The target is translation initiation factor 6, and the binder is a nanobody.

Target sequence, numbered sequentially from its first residue: MQKAEKGIPVPVEKFDLDGNPYIGVFLNANDKVLLIPERLSDNAAESIEKALNVEVLYFYPGTRLLGSLLAMNNAGILFSEYIRDSVSDEFLREVEERGMRVGFLEDKLTALGNNILLNNKKALLHPGYGRRSIKFIEDTLDVETAVGTIAGIKVTGSVGVVTDKGLLVHPKLTSREEEALEEFFCLSPVKVTVNFGSPFVGAAVVANNRGALVGSKSTGIEMGKVEDGLNIL

Starting nanobody, also numbered sequentially rather than by an antibody scheme: QVQLVETGGGLVQPGGSLKLSCAASGSTISDWAVGWYRQAPGKQRELVATMLSDDYTNSEDSVKGRFTISRDNAKNTVYLQMNSLKPEDTAVYYCNAYDFENAVEEYWGQGTQVTVSS

Predicted complex (target, then binder):
């Protein structure tokens, strides 16, 4: 009989929220915290701690879409200006006490997590962001930026996942895009699917430099490619 | 203001079929993520099927092979084709959608009742 081992990291864990395996839409994480829009069972919280080794913070700004709406790395968190009134001063204080800058971006492209593929050094942005928004993103998140697409898709954060150690991308990444991403991120892109064939890897994976949560419909092969592509030890 | 309106529910015998429709107004949802959830009496709401913007679909194991999500962008409508219905499929079915580029909020319909009973 195999006993459960407490406190041992398991670098890649399956996860869903309310039965939905596209967890990258609802969750957001860096190396310090994971943001979640609803309270979890103890088992779910344990899986998060084992995979990501982060503190879990409950945050509900009137929407569950924390992965799609927010852009976050270790240096900062970027909110859409349109939700400013839904973000409590207490939550902002918790974020700032952990050493993260806070920014509220005024832009019609409000789905910051879907539109920005970022790690702690660099961000690939939806091409529709203008110079003023780009500068604001750079200053808040302390990143160098480029604009571009993955598989011709502008919502780069939905079709890619990047950490400081690895880069996962939509399987139809073009050769031109691959060359640009390798030069910009200094990481070799790994083409993957998740949730049994979905190419929207960013919508199904929540990763940091320690590990990943992956949508619950993913196969063992897909899980292994995520682990390999993110260079998780 | 985006509104989602479900139709097509009703009473059906086991083994029967229904096709649910979710008509959107107030915005074009052709590039949006869409899904169907259901909630049976005394149970939590659960995902039934979802479709992201590139038309890739995913469905709950208990309905796989029986239910198919689809969309008709010309009609701004999302569908759930339900075949081989079982009493366990009895629930209120909800349509859900959100915009990948401009997501501030998920949108939900008011629901349509599906009852599978002899």
């Amino acid at each position: 009989m195999q006993k459960a081992e407490k406190g041992i990291p398991v670098p890649v864990e399956k996860f869903d929220l309310d039965g939905n395996p596209y967890i990258g839409v609802f969750l957001n994480a860096n190396d310090k915290v994971l943001l979640i829009p609803e309270r979890l069972s103890d088992n779910a919280a344990e899986s998060i701690e084992k995979a990501l080794n982060v503190e879990v913070l409950y945050f509900y700004p009137g929407t569950r879409l924390l992965g799609s709406l927010l852009a976050m790395n270790n240096a900062g968190i970027l909110f859409s200006e349109y939700i400013r009134d839904s973000v409590s001063d207490e939550f902002l204080r918790e974020v700032e006490e952990r050493g993260m800058r806070v920014g509220f971006l005024e832009d019609k492209l409000t789905a910051l997590g879907n539109n920005i593929l970022l790690n702690n050094k660099k961000a690939l942005l939806h091409p529709g962001y203008g110079r003023r928004s780009i500068k604001f993103i750079e200053d808040t998140l302390d990143v160098e930026t480029a604009v571009g697409t993955i598989a011709g898709i502008k919502v780069t954060g939905s079709v890619g996942v990047v950490t400081d150690k690895g880069l996962l991308v939509h399987p139809k990444l073009t050769s031109r895009e691959e060359e640009a991403l390798e030069e910009f991120f200094c990481l070799s892109p790994v083409k993957v699917t998740v949730n049994f064939g979905s190419p929207f890897v960013g919508a199904a994976v929540v990763a940091n430099n320690r590990g990943a949560l992956v949508g619950s419909k993913s196969t063992g092969i897909e899980m292994g490619k995520v682990e390999d592509g993110l260079n998780i030890l | 203001q985006v509104q989602l309106v479900e139709t097509g529910g009703g009473l059906v015998q086991p083994g029967g079929s229904l096709k649910l429709s979710c008509a959107a107004s107030g915005s074009t949802i052709s590039d949006w993520a869409v899904g169907w959830y259901r909630q049976a009496p005394g149970k939590q709401r659960e995902l039934v099927a979802t479709m992201l913007s590139d038309d890739y679909t995913n469905s709950e194991d208990s309905v796989k092979g029986r239910f198919t999500i689809s969309r008709d962008n010309a009609k701004n409508t999302v569908y759930l084709q339900m075949n081989s219905l079982k009493p366990e499929d009895t629930a209120v079915y909800y349509c859900n959608a959100y915009d990948f580029e401009n997501a501030v909020e998920e949108y939900w319909g008011q629901g349509t009742q599906v009852t599978v009973s002899s």

The structures and the outcomes described here are computed, not measured: the effect of each sequence change is inferred from a structure prediction model.

The first design makes three changes to the starting nanobody, which serves as the first parent: Y56L in CDR2, and F100Q and E101T in CDR3. It seems that the Y56L, F100Q, E101T variant binds the target less strongly than the parent, as far as the prediction can tell. In the parent, the binder's Y56 lies against G197, S198 and P199 of the target, whereas L56 rests on S198 and F200. Position 100 bonds to the target's N114 through its own backbone, and Q100 keeps that bond. The clearest difference is at 101. E101 pairs backbone to backbone with T110 and A111, bonds through its backbone to N115, and uses its side chain to hydrogen-bond and pack against H126. T101 retains the backbone bonds to A111 and N115 but loses T110 and H126. A plausible reason for the weaker prediction is that threonine, shorter and uncharged, cannot replace glutamate beside H126, although the three changes are not separated here. The starting nanobody remains the parent.

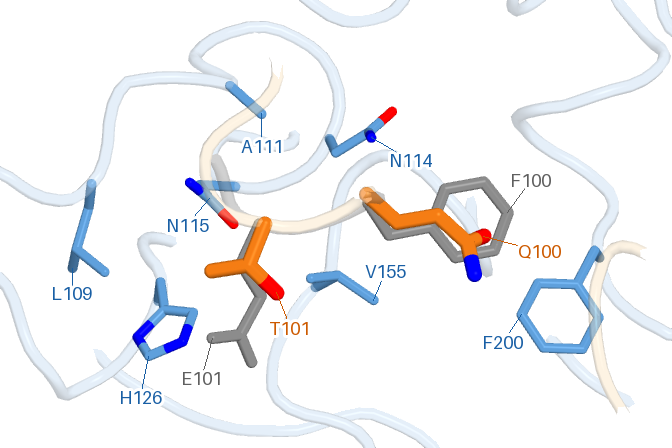
Close-up of E101T and F100Q, with the old side chains in gray, the new ones in orange and the target's residues, including N114, N115 and H126, in blue. Only one of the repeated predictions is pictured each time, with dashes for its possible hydrogen bonds; a bond that most other predictions lack is treated as absent in the text.

The next design combines D54R and Y56L in CDR2 with A103D in CDR3. Together, the D54R, Y56L and A103D changes seem to hurt, and the predicted loss is large. In the parent, D54 makes only slight contact with the target's F200, Y56 packs on G197, S198 and P199, and the small A103 sits lightly among L65, L69, T110 and A111. The model does not place the new interface with confidence, so no new contacts can be read for R54, L56 or D103. One possible reason is that D103 brings a negative charge into a partly apolar setting, but the design cannot show which change matters most. The parent is unchanged.

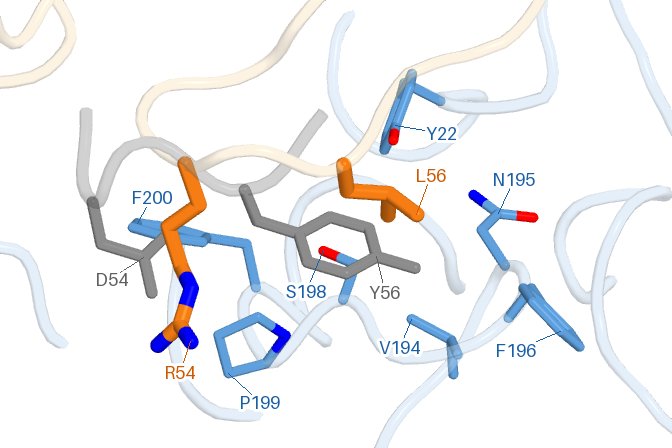
Close-up of Y56L and D54R, with the target's Y22, N195, F196, S198, P199 and F200 among the residues drawn.

Y98M alters a single CDR3 residue. By prediction, Y98M is a loss for binding, of plain size. In the parent, Y98 packs against the target's V25 and L65, and M98 packs against the same pair, so the direct contacts at this position do not explain the result. The differences lie further along the loop, where E101 loses its backbone pairing with T110 and V104 no longer packs on that residue. The substitution may therefore act by disturbing the neighboring part of CDR3, but this is only an inference. The starting nanobody is still the parent.

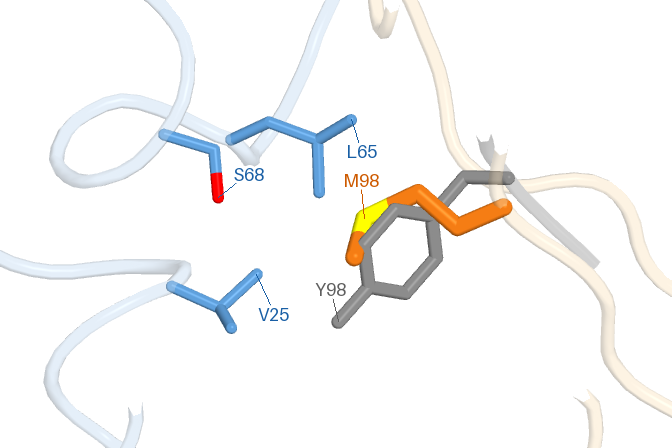
Close-up of Y98M, with the target's V25, L65 and S68.

Another design joins Y56F in CDR2 to F100L and E105D in CDR3. Note: the combination of Y56F, F100L and E105D is expected to strengthen the complex with the target, by a plain margin. Y56 packs on G197, S198 and P199 of the target; F56 stays on the same stretch, touching F196, G197 and S198. L100 preserves the backbone hydrogen bond to N114. At 105, the parent's glutamate has only light contact with T63 and L65, while D105 forms a hydrogen bond to T63. The shorter acid may suit this spot better, though the improvement belongs to the three changes as a set. This design becomes the parent, so F56, L100 and D105 are carried forward.

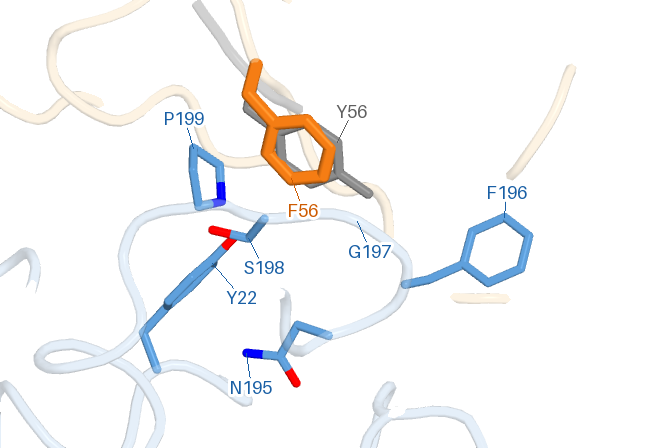
Close-up of Y56F, with the target's Y22, N195, F196, G197, S198 and P199.

On this new parent, N58Y in CDR2 is tried with N102I and E106D in CDR3. It seems that the N58Y, N102I, E106D variant binds the target far less strongly than the parent, according to the model. N58 packs on the target's Y22, hydrogen-bonds to it, and also reaches the backbone of N195 with its side chain; Y58 keeps only the packing on Y22. I102 maintains the backbone bond to T110 and adds a backbone pairing with A111. E106 in the parent forms a salt bridge with R64 and packs on R64 and L65, whereas D106 has only a light touch on L65. Nearby, Y37 loses its hydrogen bond to R64 and D105 loses its bond to T63, despite some new packing by E101 and A103 on the target's L109 and A111. Aspartate keeps the negative charge but is shorter, which may put R64 out of reach. The changes at 58 and 102 cannot be excluded as contributors. The parent stays as it was.

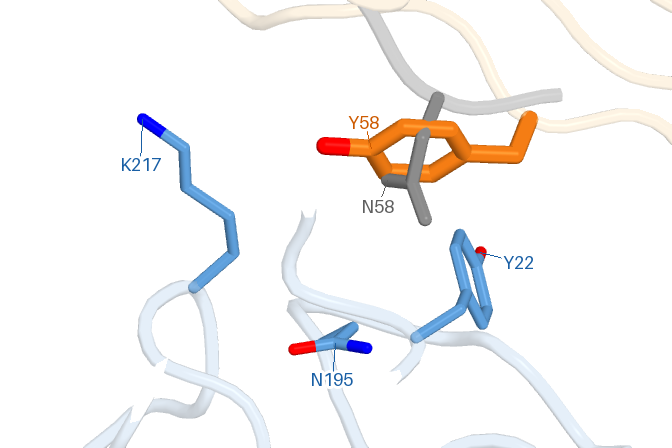
Close-up of N58Y, with the target's Y22, N195 and K217.

L52M changes one apolar CDR2 residue for another. The L52M change seems to help, with a plain predicted improvement. L52 packs on the target's Y22 and F200, and M52 packs on the same two aromatic residues. The listed contacts therefore do not explain the gain. Methionine's longer, more flexible side chain may fit better against these rings, but nothing in the contacts confirms it. M52 is carried forward in the new parent.

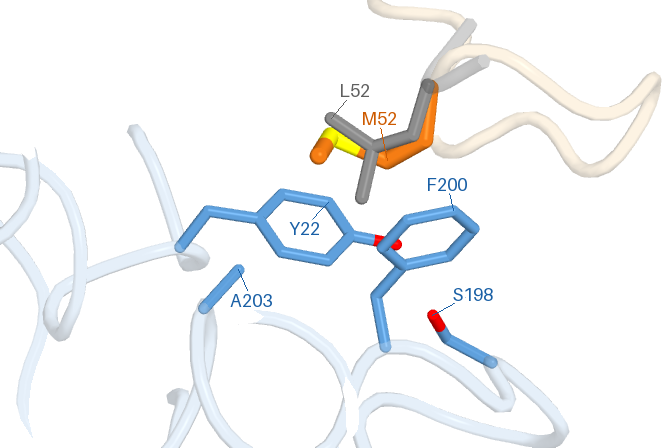
Close-up of L52M, with the target's Y22, S198, F200 and A203.

The following design pairs N58I in CDR2 with N102R in CDR3. In the prediction, the N58I and N102R pair is a gain for binding, again of plain size. N58 gives up its hydrogen bonds to Y22 and to the backbone of N195. In exchange, I58 packs on P21, Y22, N195 and K217 of the target. R102 keeps the backbone bond to T110 that N102 makes, and its longer side chain also packs on L109. A likely reason is that added packing, including apolar contact at 58, outweighs the lost polar contacts. The design does not divide the gain between the two positions. I58 and R102 enter the parent.

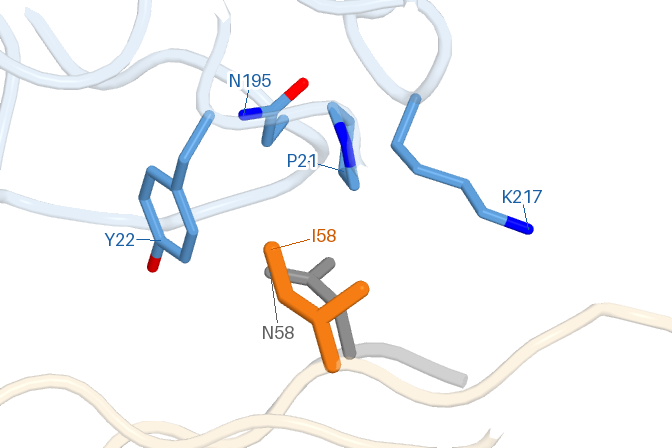
Close-up of N58I, with the target's P21, Y22, N195 and K217.

D105T returns to the CDR3 position that faces T63. Note: D105T is expected to leave the complex with the target about unchanged. D105 hydrogen-bonds to the target's T63 and packs on it, while T105 rests only lightly near G62, T63 and L65. Around it, V104 shifts its packing from Y82 to I83, and E106 no longer packs on R64. The bond from D105 to T63 thus appears to add little that the rest of the interface cannot make up for. D105 stays in the parent.

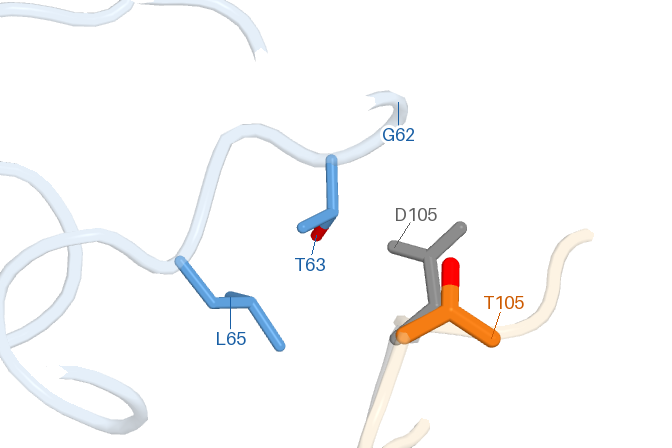
Close-up of D105T, with the target's G62, T63 and L65.

E106L tests the neighboring CDR3 position by itself. It seems that the E106L variant binds the target far less strongly than the parent, in the model's estimate. E106 forms a salt bridge with the target's R64 and packs on R64 and L65; L106 keeps only the packing on L65. Two framework contacts also disappear, namely the hydrogen bond from Y37 to R64 and the backbone pairing of L47 with D18, while V104 gains a backbone bond to T63. Since this is a single change, the loss can be assigned to position 106. The probable reason is that leucine has no charge to offer R64. E106 is retained.

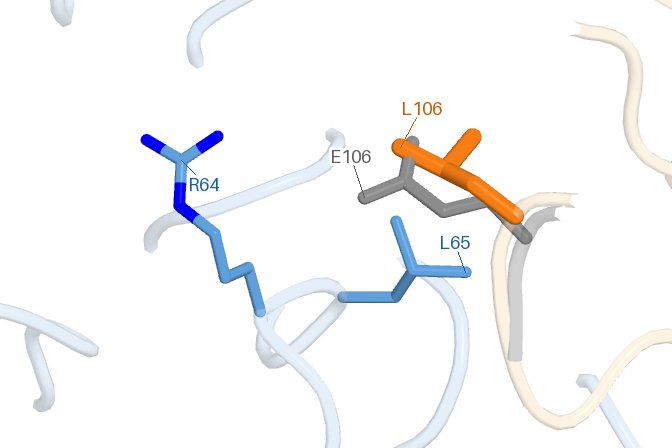
Close-up of E106L, with the target's R64 and L65.

The next design puts L100R and E106S into CDR3 together. The L100R and E106S changes, taken as a pair, seem to hurt, and the model predicts a large loss. R100 keeps the backbone bond to N114 and adds packing on F200 of the target. S106, small and uncharged, loses the salt bridge with R64 and has only a light touch on L65. Y37 again loses its bond to R64, and L47 loses its contacts with D18 and G19. The missing charge at 106 is the likelier cause, given the result for E106L, but an effect of R100 is not ruled out. The parent does not change.

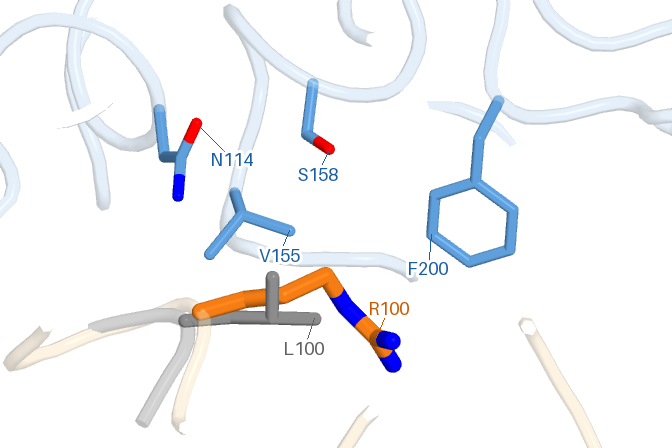
Close-up of L100R, with the target's N114, V155, S158 and F200.

L100F and E106I come next, in the same two CDR3 positions. As predicted, the L100F and E106I combination is a loss for binding, and a large one. F100 retains the backbone bond to N114 and packs on V155, S158 and F200, none of which L100 touches. I106 packs on F26 and L65 of the target but cannot form the salt bridge with R64. Y98 gains hydrogen bonds to S68 and N114, and E101 packs on L109, while Y37 and L47 lose their bonds to R64 and D18. The new apolar packing evidently does not compensate, perhaps because R64 is left without its charged partner. The separate effect of F100 remains unknown. The parent is kept.

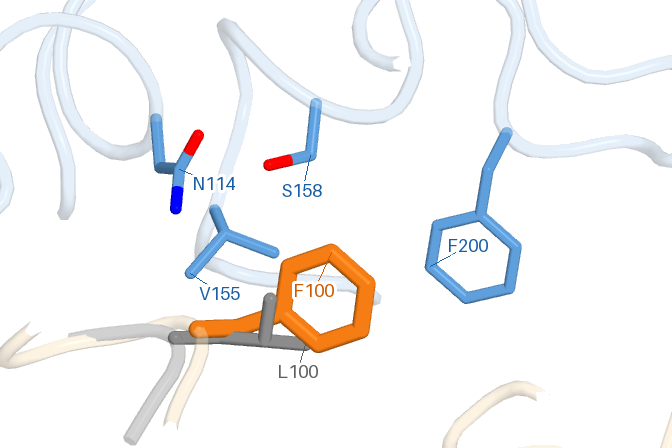
Close-up of L100F, with the target's N114, V155, S158 and F200.

F56I replaces an aromatic CDR2 side chain with a branched aliphatic one. Note: F56I is expected to leave the complex with the target about unchanged. F56 packs on G197, S198 and P199 of the target, while I56 packs on S198 alone. Losing the contacts with G197 and P199 seems to cost little, which suggests that this position is not demanding about aromaticity. F56 remains in the parent.

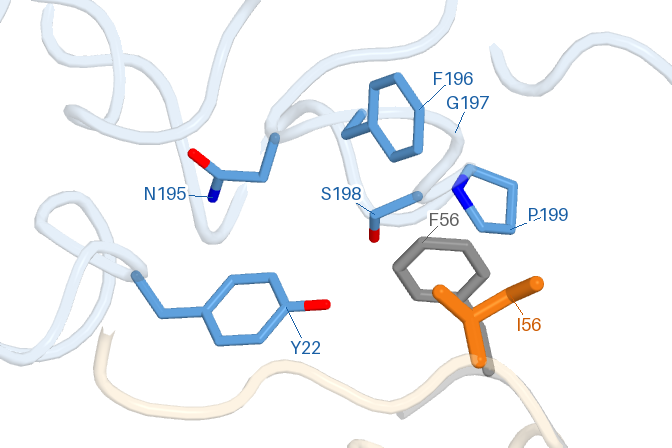
Close-up of F56I, with the target's Y22, N195, F196, G197, S198 and P199.

Y98R places a long, positively charged side chain in CDR3. It seems that the Y98R variant binds the target about as strongly as the parent, by the model's reckoning. Y98 packs on V25 and L65 of the target, and R98 does the same, presumably through the apolar part of its chain. An aromatic ring is therefore not essential here in the prediction. Y98 is kept.

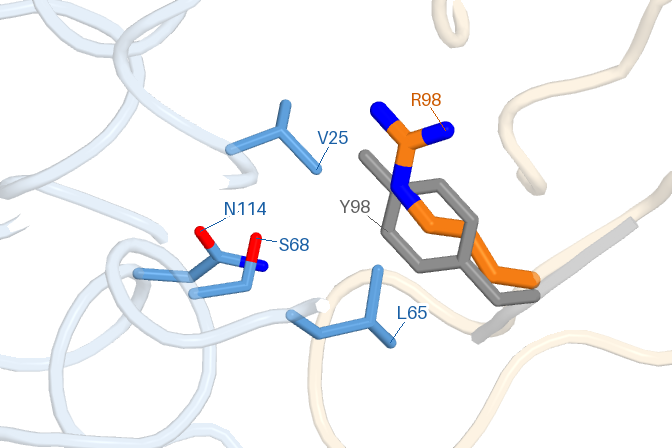
Close-up of Y98R, with the target's V25, L65, S68 and N114.

E106F puts an aromatic ring at the position facing R64. The E106F change seems to hurt, with a plain loss predicted. F106 packs on the target's F26 and L65, whereas E106 packs on R64 and L65 and holds R64 in a salt bridge. The bonds from Y37 to R64 and from L47 to D18 are lost as well, though V104 gains a backbone bond to T63. The reason is probably the same absence of negative charge, with the new ring contacts unable to make up for it. E106 stays.

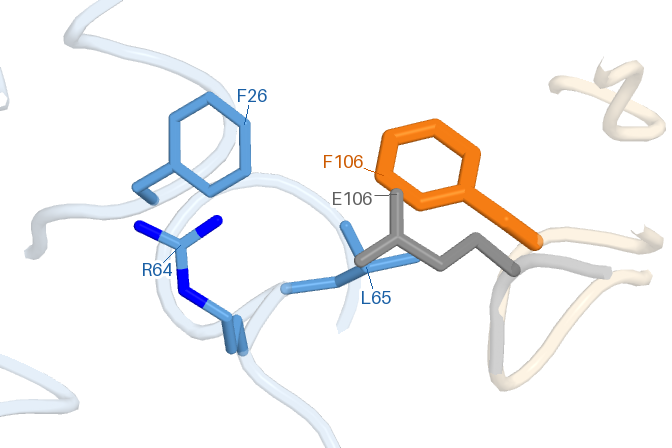
Close-up of E106F, with the target's F26, R64 and L65.

Y98W exchanges one CDR3 aromatic residue for a larger one. On the computed evidence, Y98W is binding-neutral. W98 packs on the same target residues, V25 and L65, as Y98 does. The extra size seems to bring no new contact, consistent with the lack of any clear change. The parent retains Y98.

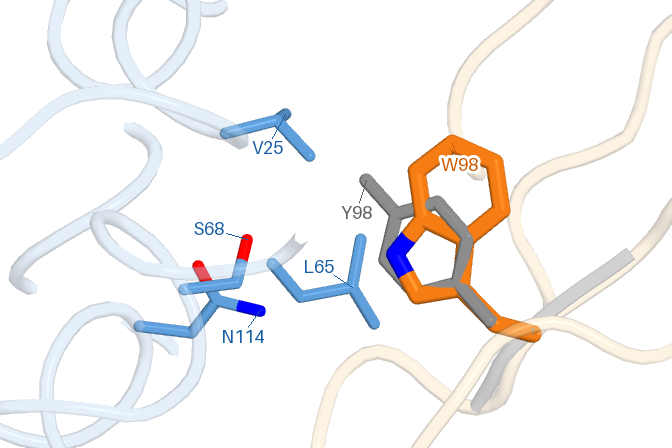
Close-up of Y98W, with the target's V25, L65, S68 and N114.

F56W makes a similar enlargement in CDR2. Note: F56W is expected to leave the complex with the target about unchanged. W56 packs on G197, S198 and P199, just as F56 does, while the neighboring I58 loses its packing on K217. The larger ring seems to offer nothing further at this site. F56 is kept.

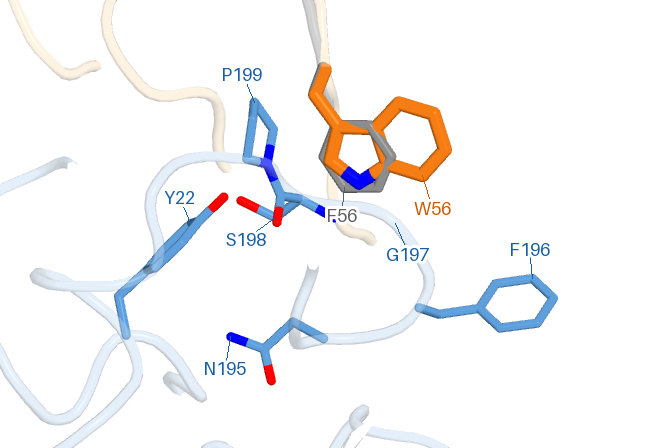
Close-up of F56W, with the target's Y22, N195, F196, G197, S198 and P199.

The best design overall is therefore the parent formed when N58I and N102R were added. It differs from the starting nanobody by L52M, Y56F, N58I, F100L, N102R and E105D, and it is predicted to bind far more strongly than that starting point.

Best design: QVQLVETGGGLVQPGGSLKLSCAASGSTISDWAVGWYRQAPGKQRELVATMMSDDFTISEDSVKGRFTISRDNAKNTVYLQMNSLKPEDTAVYYCNAYDLERAVDEYWGQGTQVTVSS

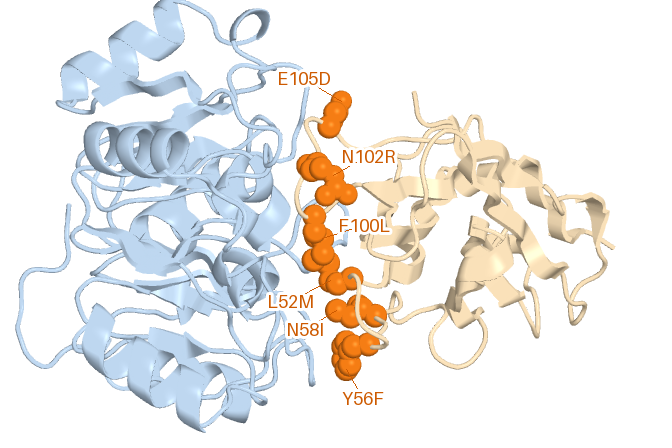
The whole final complex, with the target in pale blue, the binder in pale orange and the side chains that differ from the start shown as orange spheres.

Taken together, the predictions favor a binder that meets R64 of this target with a glutamate at position 106. Every replacement tried there accompanies a loss, and the single changes to leucine and phenylalanine tie that loss to the position itself. Aspartate, serine and isoleucine point the same way, though each is tested alongside other changes. Both charge and reach seem to matter, so apolar or shortened side chains are best avoided.

In CDR2, the target's Y22 and F200 favor an apolar side chain at 52, where methionine is preferred to leucine. Position 58 probably suits isoleucine, which packs among P21, Y22, N195 and K217, although its gain is shared with arginine at 102. Position 56 is more permissive: phenylalanine, isoleucine and tryptophan are predicted to perform about equally beside G197, S198 and P199. Leucine appears there only in weaker combinations, so its own effect is unknown.

In CDR3, the backbone of the loop carries much of the contact with N114, N115, T110 and A111, and the predictions favor leaving that arrangement undisturbed. Glutamate at 101 also reaches H126 and is probably worth keeping, though its replacement is never tested alone. Position 98, against V25 and L65, accepts tyrosine, tryptophan or arginine but not methionine, a pattern the contacts do not fully explain. Position 105 tolerates either aspartate or threonine near T63. At 100, the bond to N114 comes from the backbone and survives every side chain tried, so leucine is a reasonable choice rather than a proven requirement. A charge at 103 and a positive charge at 54 are best treated with caution, since they occur together in a design with a large predicted loss and no reliable interface.